The starting design is a nanobody modelled against a largely helical face of a DUF1801 domain-containing protein from Burkholderiales.

Target sequence: MPATYAAIKRAVIDVVDDFASKDDVVDNYKPSGGKLYDAKTKLITLYINDPVLAMMPIRFNKALRKVAGSGWKNVGSLDLMKKKTIGDLIKLACSAAKVTVSAGEPT

Starting nanobody: DVQLVESGGGLVQAGGSLRLSCAASGFTGKPFLDYWGRQAPGKGREWVSGIEGRRGDIAYASSVKGRFTISRDNAKNTLYLQMNNLKPEDTALYYCVKLGYTGGSGGEPGRQYEYWGQGTQVTVSS

A model of the two together, with the target as the first chain:
């Protein structure tokens, strides 16, 4: 099955949510209290700064490979660092999966 | 008082090895990320390697992968960086950072904190 924007967006959001959960003590605070993530959500508001992004490749690539399949090109720490929003990560993942983003698909 | 103290820097010939240590004291919580950074003269800070606290995932900057090894001894509350096959371009002030998080409650945000060491100088001569 070819990858879709919707599957990639879901996988990116799931990875972001995982990294927003810092440990068992912090999990009760994370946006499980009803806060919605979208492409405009700033990563720093989730406490995801450059050093945290540098750690993301293992989980990011694993999650995205499941939805993009064997055509997925792994991303590295430098590809992820300096990203500011969830939309930036979706754009990166779509590029790595060779998925074209349509005008009505936020990034 | 929370303190991070780096040690193990020095002058070494190219091709040589050094082991850096970062001893932490005064912490009452668990960090969610420990990492090493470095700053060469006249350049910005560069992330070198980190250990994620929750799962223990390890990552390296491409410039050091295969030559540097990060490790952590939780019993001694100490972070290490083994640096092998050193090159002149590895010359920098190396510093450790601990990122932690105070828990939030009742929908209020927690607070991220970060503690920095003073750094230890590594100089690699050709």

Every structure and binding outcome here comes from computation, with no experimental measurement behind it. Numbering is sequential along each chain, not by an antibody scheme.

The binder's CDR1 loop sets F32, L33 and Y35 against a hydrophobic patch of target P51, V52 and M55, while framework W47 rests on target A54 and S77. In CDR2, R54 and R55 form salt bridges with target D18, and D57 pairs with target R59. In CDR3, Y101, G110 and Q112 gather around target Y47. Each design mutates the template, meaning the best nanobody so far.

## Design 1

Problem: What do Y35Q in CDR1 and Y101V and G107L in CDR3 do?

Solution: They are predicted to diminish binding greatly, leaving no reliable placement. Binder Y35 lies against target P51, and Y101 against target K22, V26 and Y47. Smaller side chains may cover these surfaces poorly, though no single mutation can be blamed.

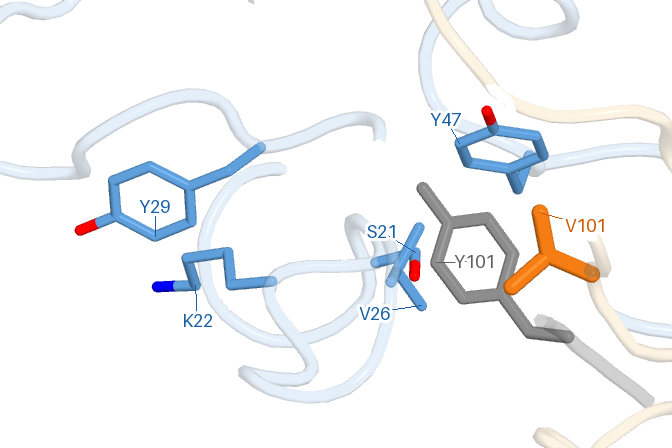
Y101V near target K22, V26 and Y47, with the old side chain gray, the new one orange and target residues blue. These views use one predicted model apiece and draw its polar contacts as dashes; the discussion ignores those that don't recur across predictions.

## Design 2

Problem: How do G50R and R54K in CDR2 fare with G107E in CDR3?

Solution: Predicted binding falls sharply, and the pose becomes uncertain. Binder R54 pairs with target D18 and hydrogen-bonds to the backbone of D18 and S21, a network lysine may not reproduce. Arginine at binder position 50 may also crowd target M55.

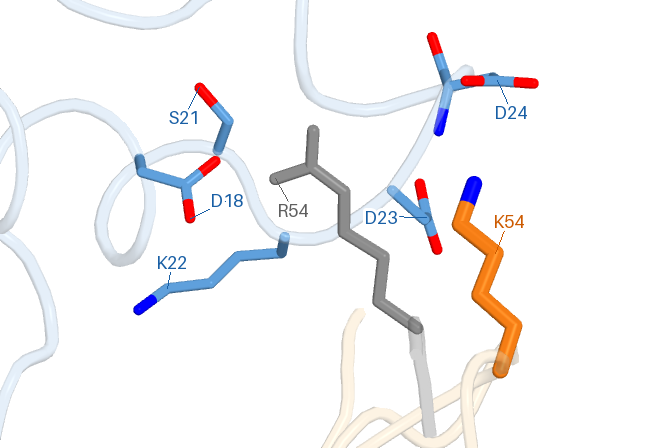
R54K, overlaid on the earlier pose, near target D18 and S21.

## Design 3

Problem: What if CDR3 takes E108Q, G110I and R111P?

Solution: The trio is predicted to diminish binding severely, with no dependable pose. In the template, binder E108 grazes target Y29, and the G110 backbone hydrogen-bonds to target Y47. Branched isoleucine beside rigid proline may deny the loop the shape that bond needs.

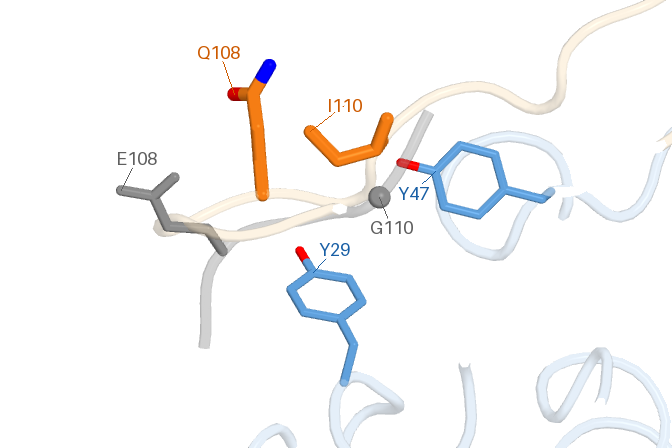
G110I and E108Q, overlaid on the earlier pose, near target Y29 and Y47.

## Design 4

Problem: What follows from K30Q in CDR1 with G110L in CDR3?

Solution: Modelled binding is much weaker, so the starting design remains the template. Binder K30 has no lasting target contact, which casts suspicion on replacing G110, with its backbone bond to target Y47. Without a trustworthy new pose, that remains an inference.

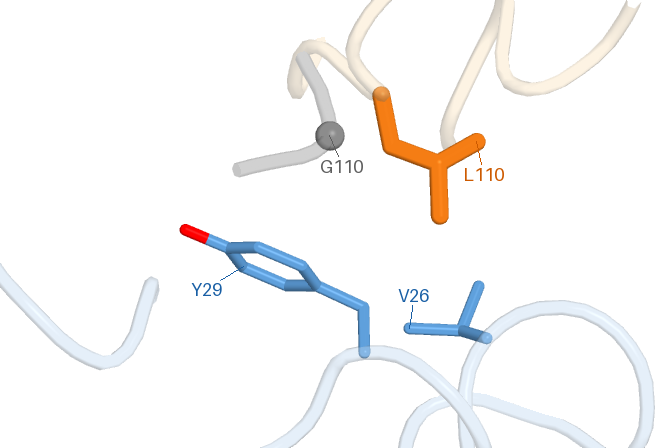
G110L, overlaid on the earlier pose, near target V26 and Y29.

## Design 5

Problem: How does CDR3 respond to S105R and G110F?

Solution: The pair is predicted to boost binding, and this becomes the template. Binder R105 makes a salt bridge with target D27, where serine had no stable partner. F110 trades glycine's backbone bond for packing against target K22, Y29 and Y47, surfaces that suit an aromatic ring. Binder Y101 leaves target V26 but hydrogen-bonds to the Y47 backbone, and binder E114 bonds to target N49. Either mutation could drive the gain.

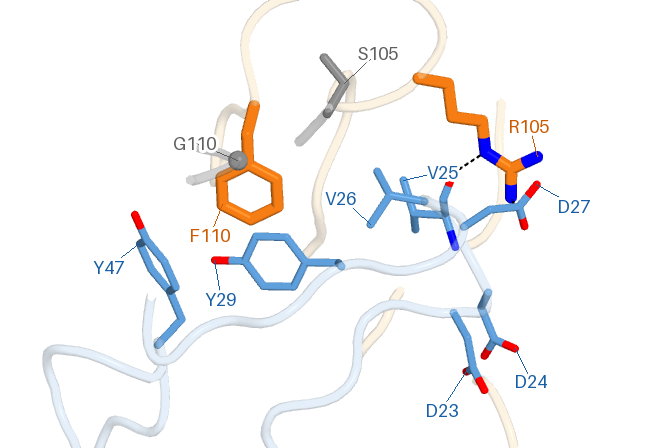
G110F and S105R near target D27, Y29 and Y47.

## Design 6

Problem: What does R111P in CDR3 do alone?

Solution: It is predicted to diminish binding drastically, and the nanobody finds no convincing placement. Binder R111 has no persistent target contact, so lost contacts do not explain this. Proline may restrict the backbone in a way this version of the loop cannot accommodate.

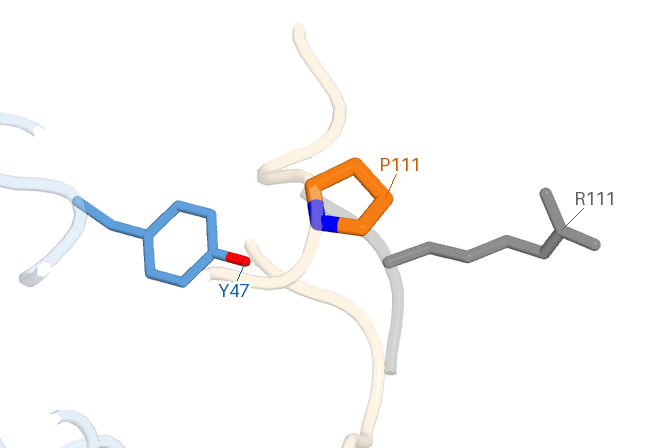
R111P, overlaid on the earlier pose, near target Y47.

## Design 7

Problem: What comes of G104S, E108Y and Q112R, all in CDR3?

Solution: Computed binding drops steeply. Binder R112 keeps glutamine's packing against target Y47, adds S21, and hydrogen-bonds to the backbone of target F19 and Y47. However, the pose moves: binder R54 leaves target D24, and Y101 loses its target K22 contact and Y47 bond. Neither S104 nor Y108 engages the target steadily. New hydrogen bonds evidently do not guarantee a gain.

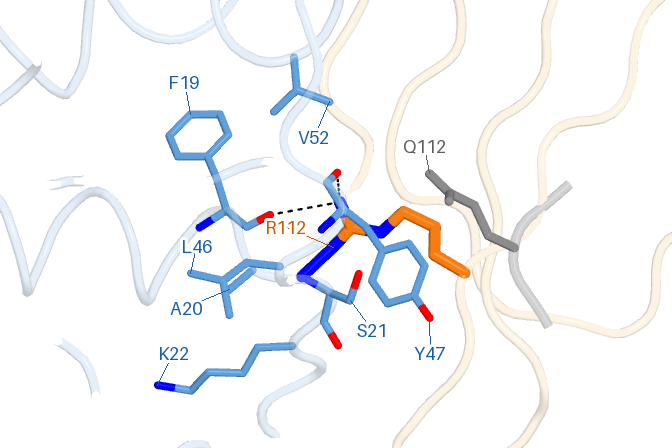
Q112R near target F19, S21 and Y47.

## Design 8

Problem: What happens with L33Y in CDR1 and R55K in CDR2?

Solution: Together they are predicted to diminish binding greatly, and no credible pose emerges. Binder L33 nestles against target P51, V52 and M55, where tyrosine may be too large. Lysine keeps the charge of binder R55 but may pair differently with target D18.

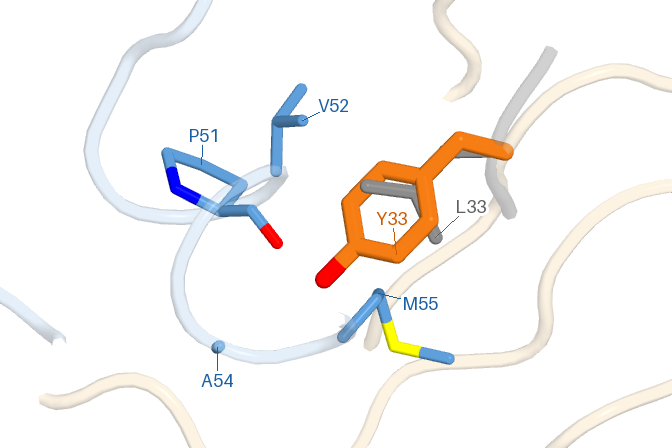
L33Y, overlaid on the earlier pose, near target P51, V52 and M55.

## Design 9

Problem: How do the adjacent CDR3 mutations R111P, Q112R and Y113S fare?

Solution: They are predicted to boost binding and pass into the template. In a shifted pose, binder P111 gains contact with target Y47. R112 replaces glutamine's Y47 packing with hydrogen bonds to the backbone of target F19 and Y47, while position 113 stays unengaged.

The same R54 and Y101 contacts vanish as in design 7, but now binder W47 reaches target P51, P109 meets target Y47, and the F110 backbone bonds to target S21. Since R111P alone is unfavorable, its effect appears to depend on its neighbors.

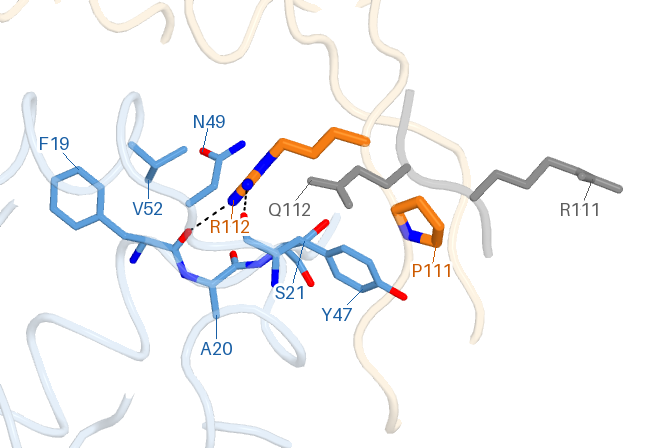
Q112R and R111P near target F19, S21 and Y47.

## Design 10

Problem: What is the effect of Y101S in CDR3?

Solution: Predicted binding improves, making this the template. Binder Y101 by now only brushes target K22 and D23, and serine makes no lasting contact. The contacts do not explain the gain; perhaps the rearranged loop settles more easily without the bulky ring.

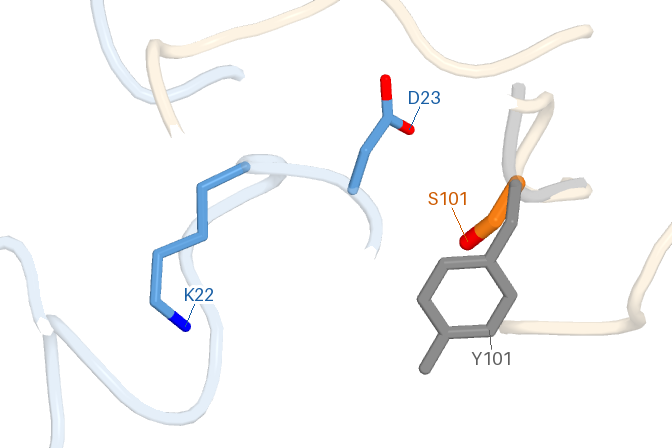
Y101S near target K22 and D23.

## Design 11

Problem: What if R112Q returns glutamine to CDR3?

Solution: This mutation is predicted to diminish binding sharply. Glutamine hydrogen-bonds to target S21 and rests against Y47, and binder K30 picks up target D24, but arginine's bonds to the backbone of target F19 and Y47 disappear. Arginine's reach and multiple hydrogen-bond donors probably let it bridge those carbonyls.

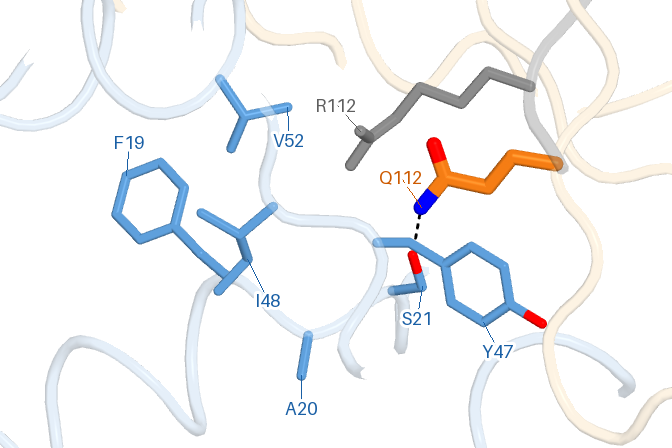
R112Q near target F19, S21 and Y47.

## Design 12

Problem: Where do G107D and P111L in CDR3 lead?

Solution: Expected binding declines heavily. Binder L111 still meets target Y47, but the pose changes and F110 loses its backbone bonds to target S21. Proline may hold this loop in register, although D107, which loses glycine's faint touch on target K22, could also disturb it.

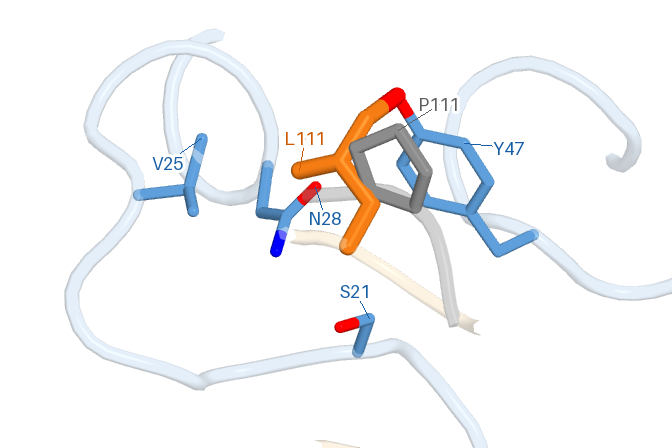
P111L near target S21 and Y47.

## Design 13

Problem: What do I51L and R55E do in CDR2?

Solution: They are predicted to diminish binding. Binder E55 turns a like-charge encounter with target R59 into a salt bridge, but gives up the bridge to target D18, and binder R54 now sits near R59's positive charge. The exchange seems unfavorable. Binder position 51 only skims target M55 either way.

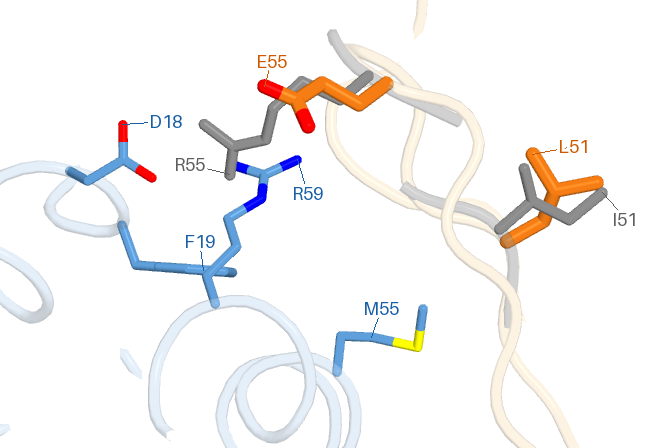
R55E and I51L near target D18, M55 and R59.

## Design 14

Problem: How does L33Q in CDR1 combine with G106R and F110W in CDR3?

Solution: A large loss of binding is predicted, with no reliable pose. Q33 brings a polar group to the target's P51, V52 and M55 patch. Tryptophan may also upset the fit at binder position 110, which bonds to target S21 and leans on D23. The effects cannot be separated.

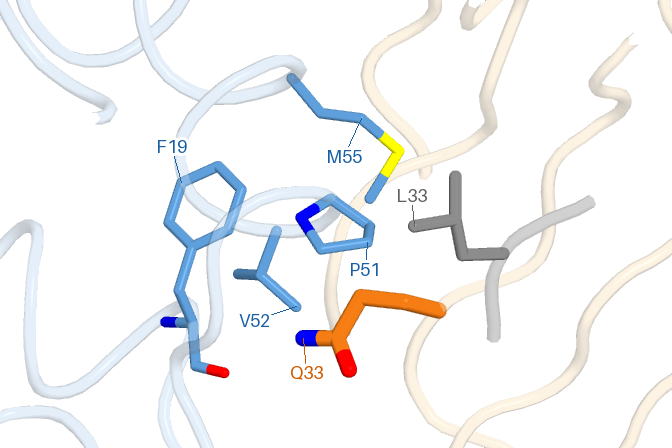
L33Q near target P51, V52 and M55.

## Design 15

Problem: What does G50L in CDR2 change?

Solution: It is predicted to diminish binding severely. Leucine presses against target A54 and M55, where glycine hardly reaches M55, but the nanobody shifts. Binder W47 loses target P51, P109 loses target Y47, and F110 loses a backbone bond to target S21. The added bulk seems to act as a wedge.

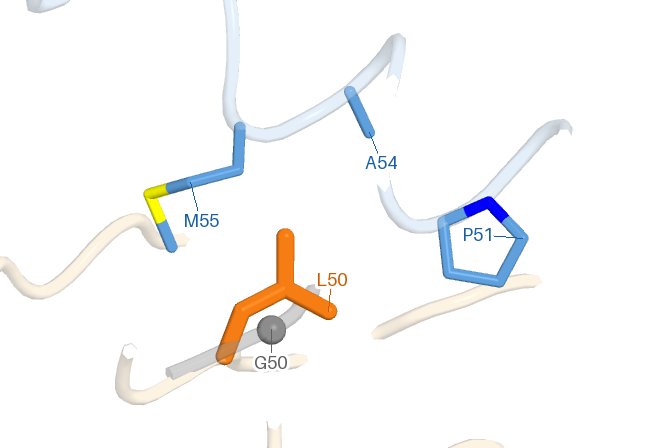
G50L near target P51, A54 and M55.

## Design 16

Problem: What results from L99F and G106P in CDR3?

Solution: Modelled binding weakens. Binder F99 contacts target Y47, N49 and V52, where leucine only grazes V52. Binder K30, F32 and R112 also gain contacts, while W47 loses target S77. These changes do not readily explain the decline; P106, though unengaged, may strain the loop.

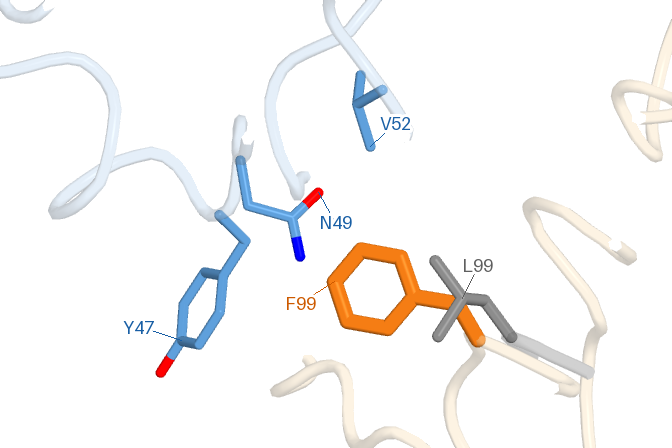
L99F near target Y47, N49 and V52.

## Design 17

Problem: How does T102H in CDR3 fare?

Solution: Predicted binding is essentially unchanged, and the template stays. Threonine lightly touches target D23 and histidine lightly touches target K22, suggesting a peripheral position.

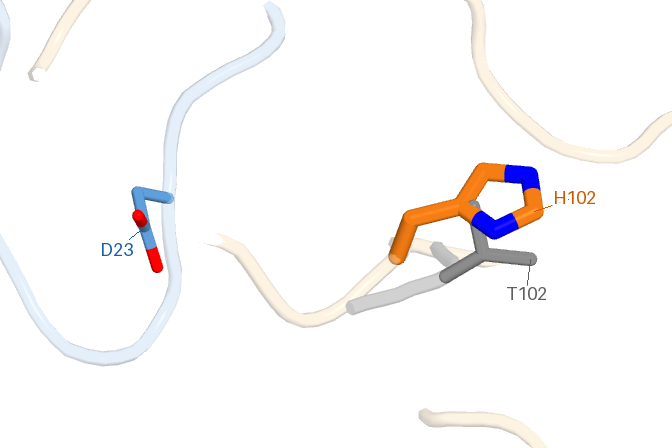
T102H near target D23.

## What the predictions favor

Design 10 is the best overall, with far better predicted binding than the start and a confidently modelled interface. It carries Y101S, S105R, G110F, R111P, Q112R and Y113S.

Final nanobody: DVQLVESGGGLVQAGGSLRLSCAASGFTGKPFLDYWGRQAPGKGREWVSGIEGRRGDIAYASSVKGRFTISRDNAKNTLYLQMNNLKPEDTALYYCVKLGSTGGRGGEPFPRSEYWGQGTQVTVSS

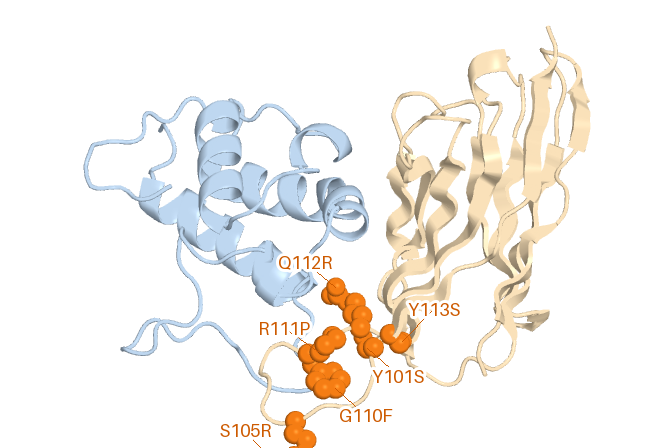
The final complex, with the target pale blue, the binder pale orange and side chains that differ from the start as orange spheres.

The predictions favor hydrophobic and aromatic side chains, binder F32, L33, Y35 and W47, over the target patch of P51, V52, A54 and M55. Beside it they favor complementary charges, with binder R54 and R55 facing target D18 and binder D57 facing target R59.

In CDR3, they favor P109 and P111 against target Y47, the F110 backbone bonded to target S21, and arginine at 112 bridging the backbone of target F19 and Y47. Within that arrangement, single mutations support R112 and a small serine at 101.

They disfavor bulk at binder position 50 and proline at 111 without its accompanying mutations. Less certainly, because these come in combinations, they disfavor polar or larger residues at 33 and replacing either R54 or R55. Extra contacts are best avoided when they displace the CDR3 backbone from target S21.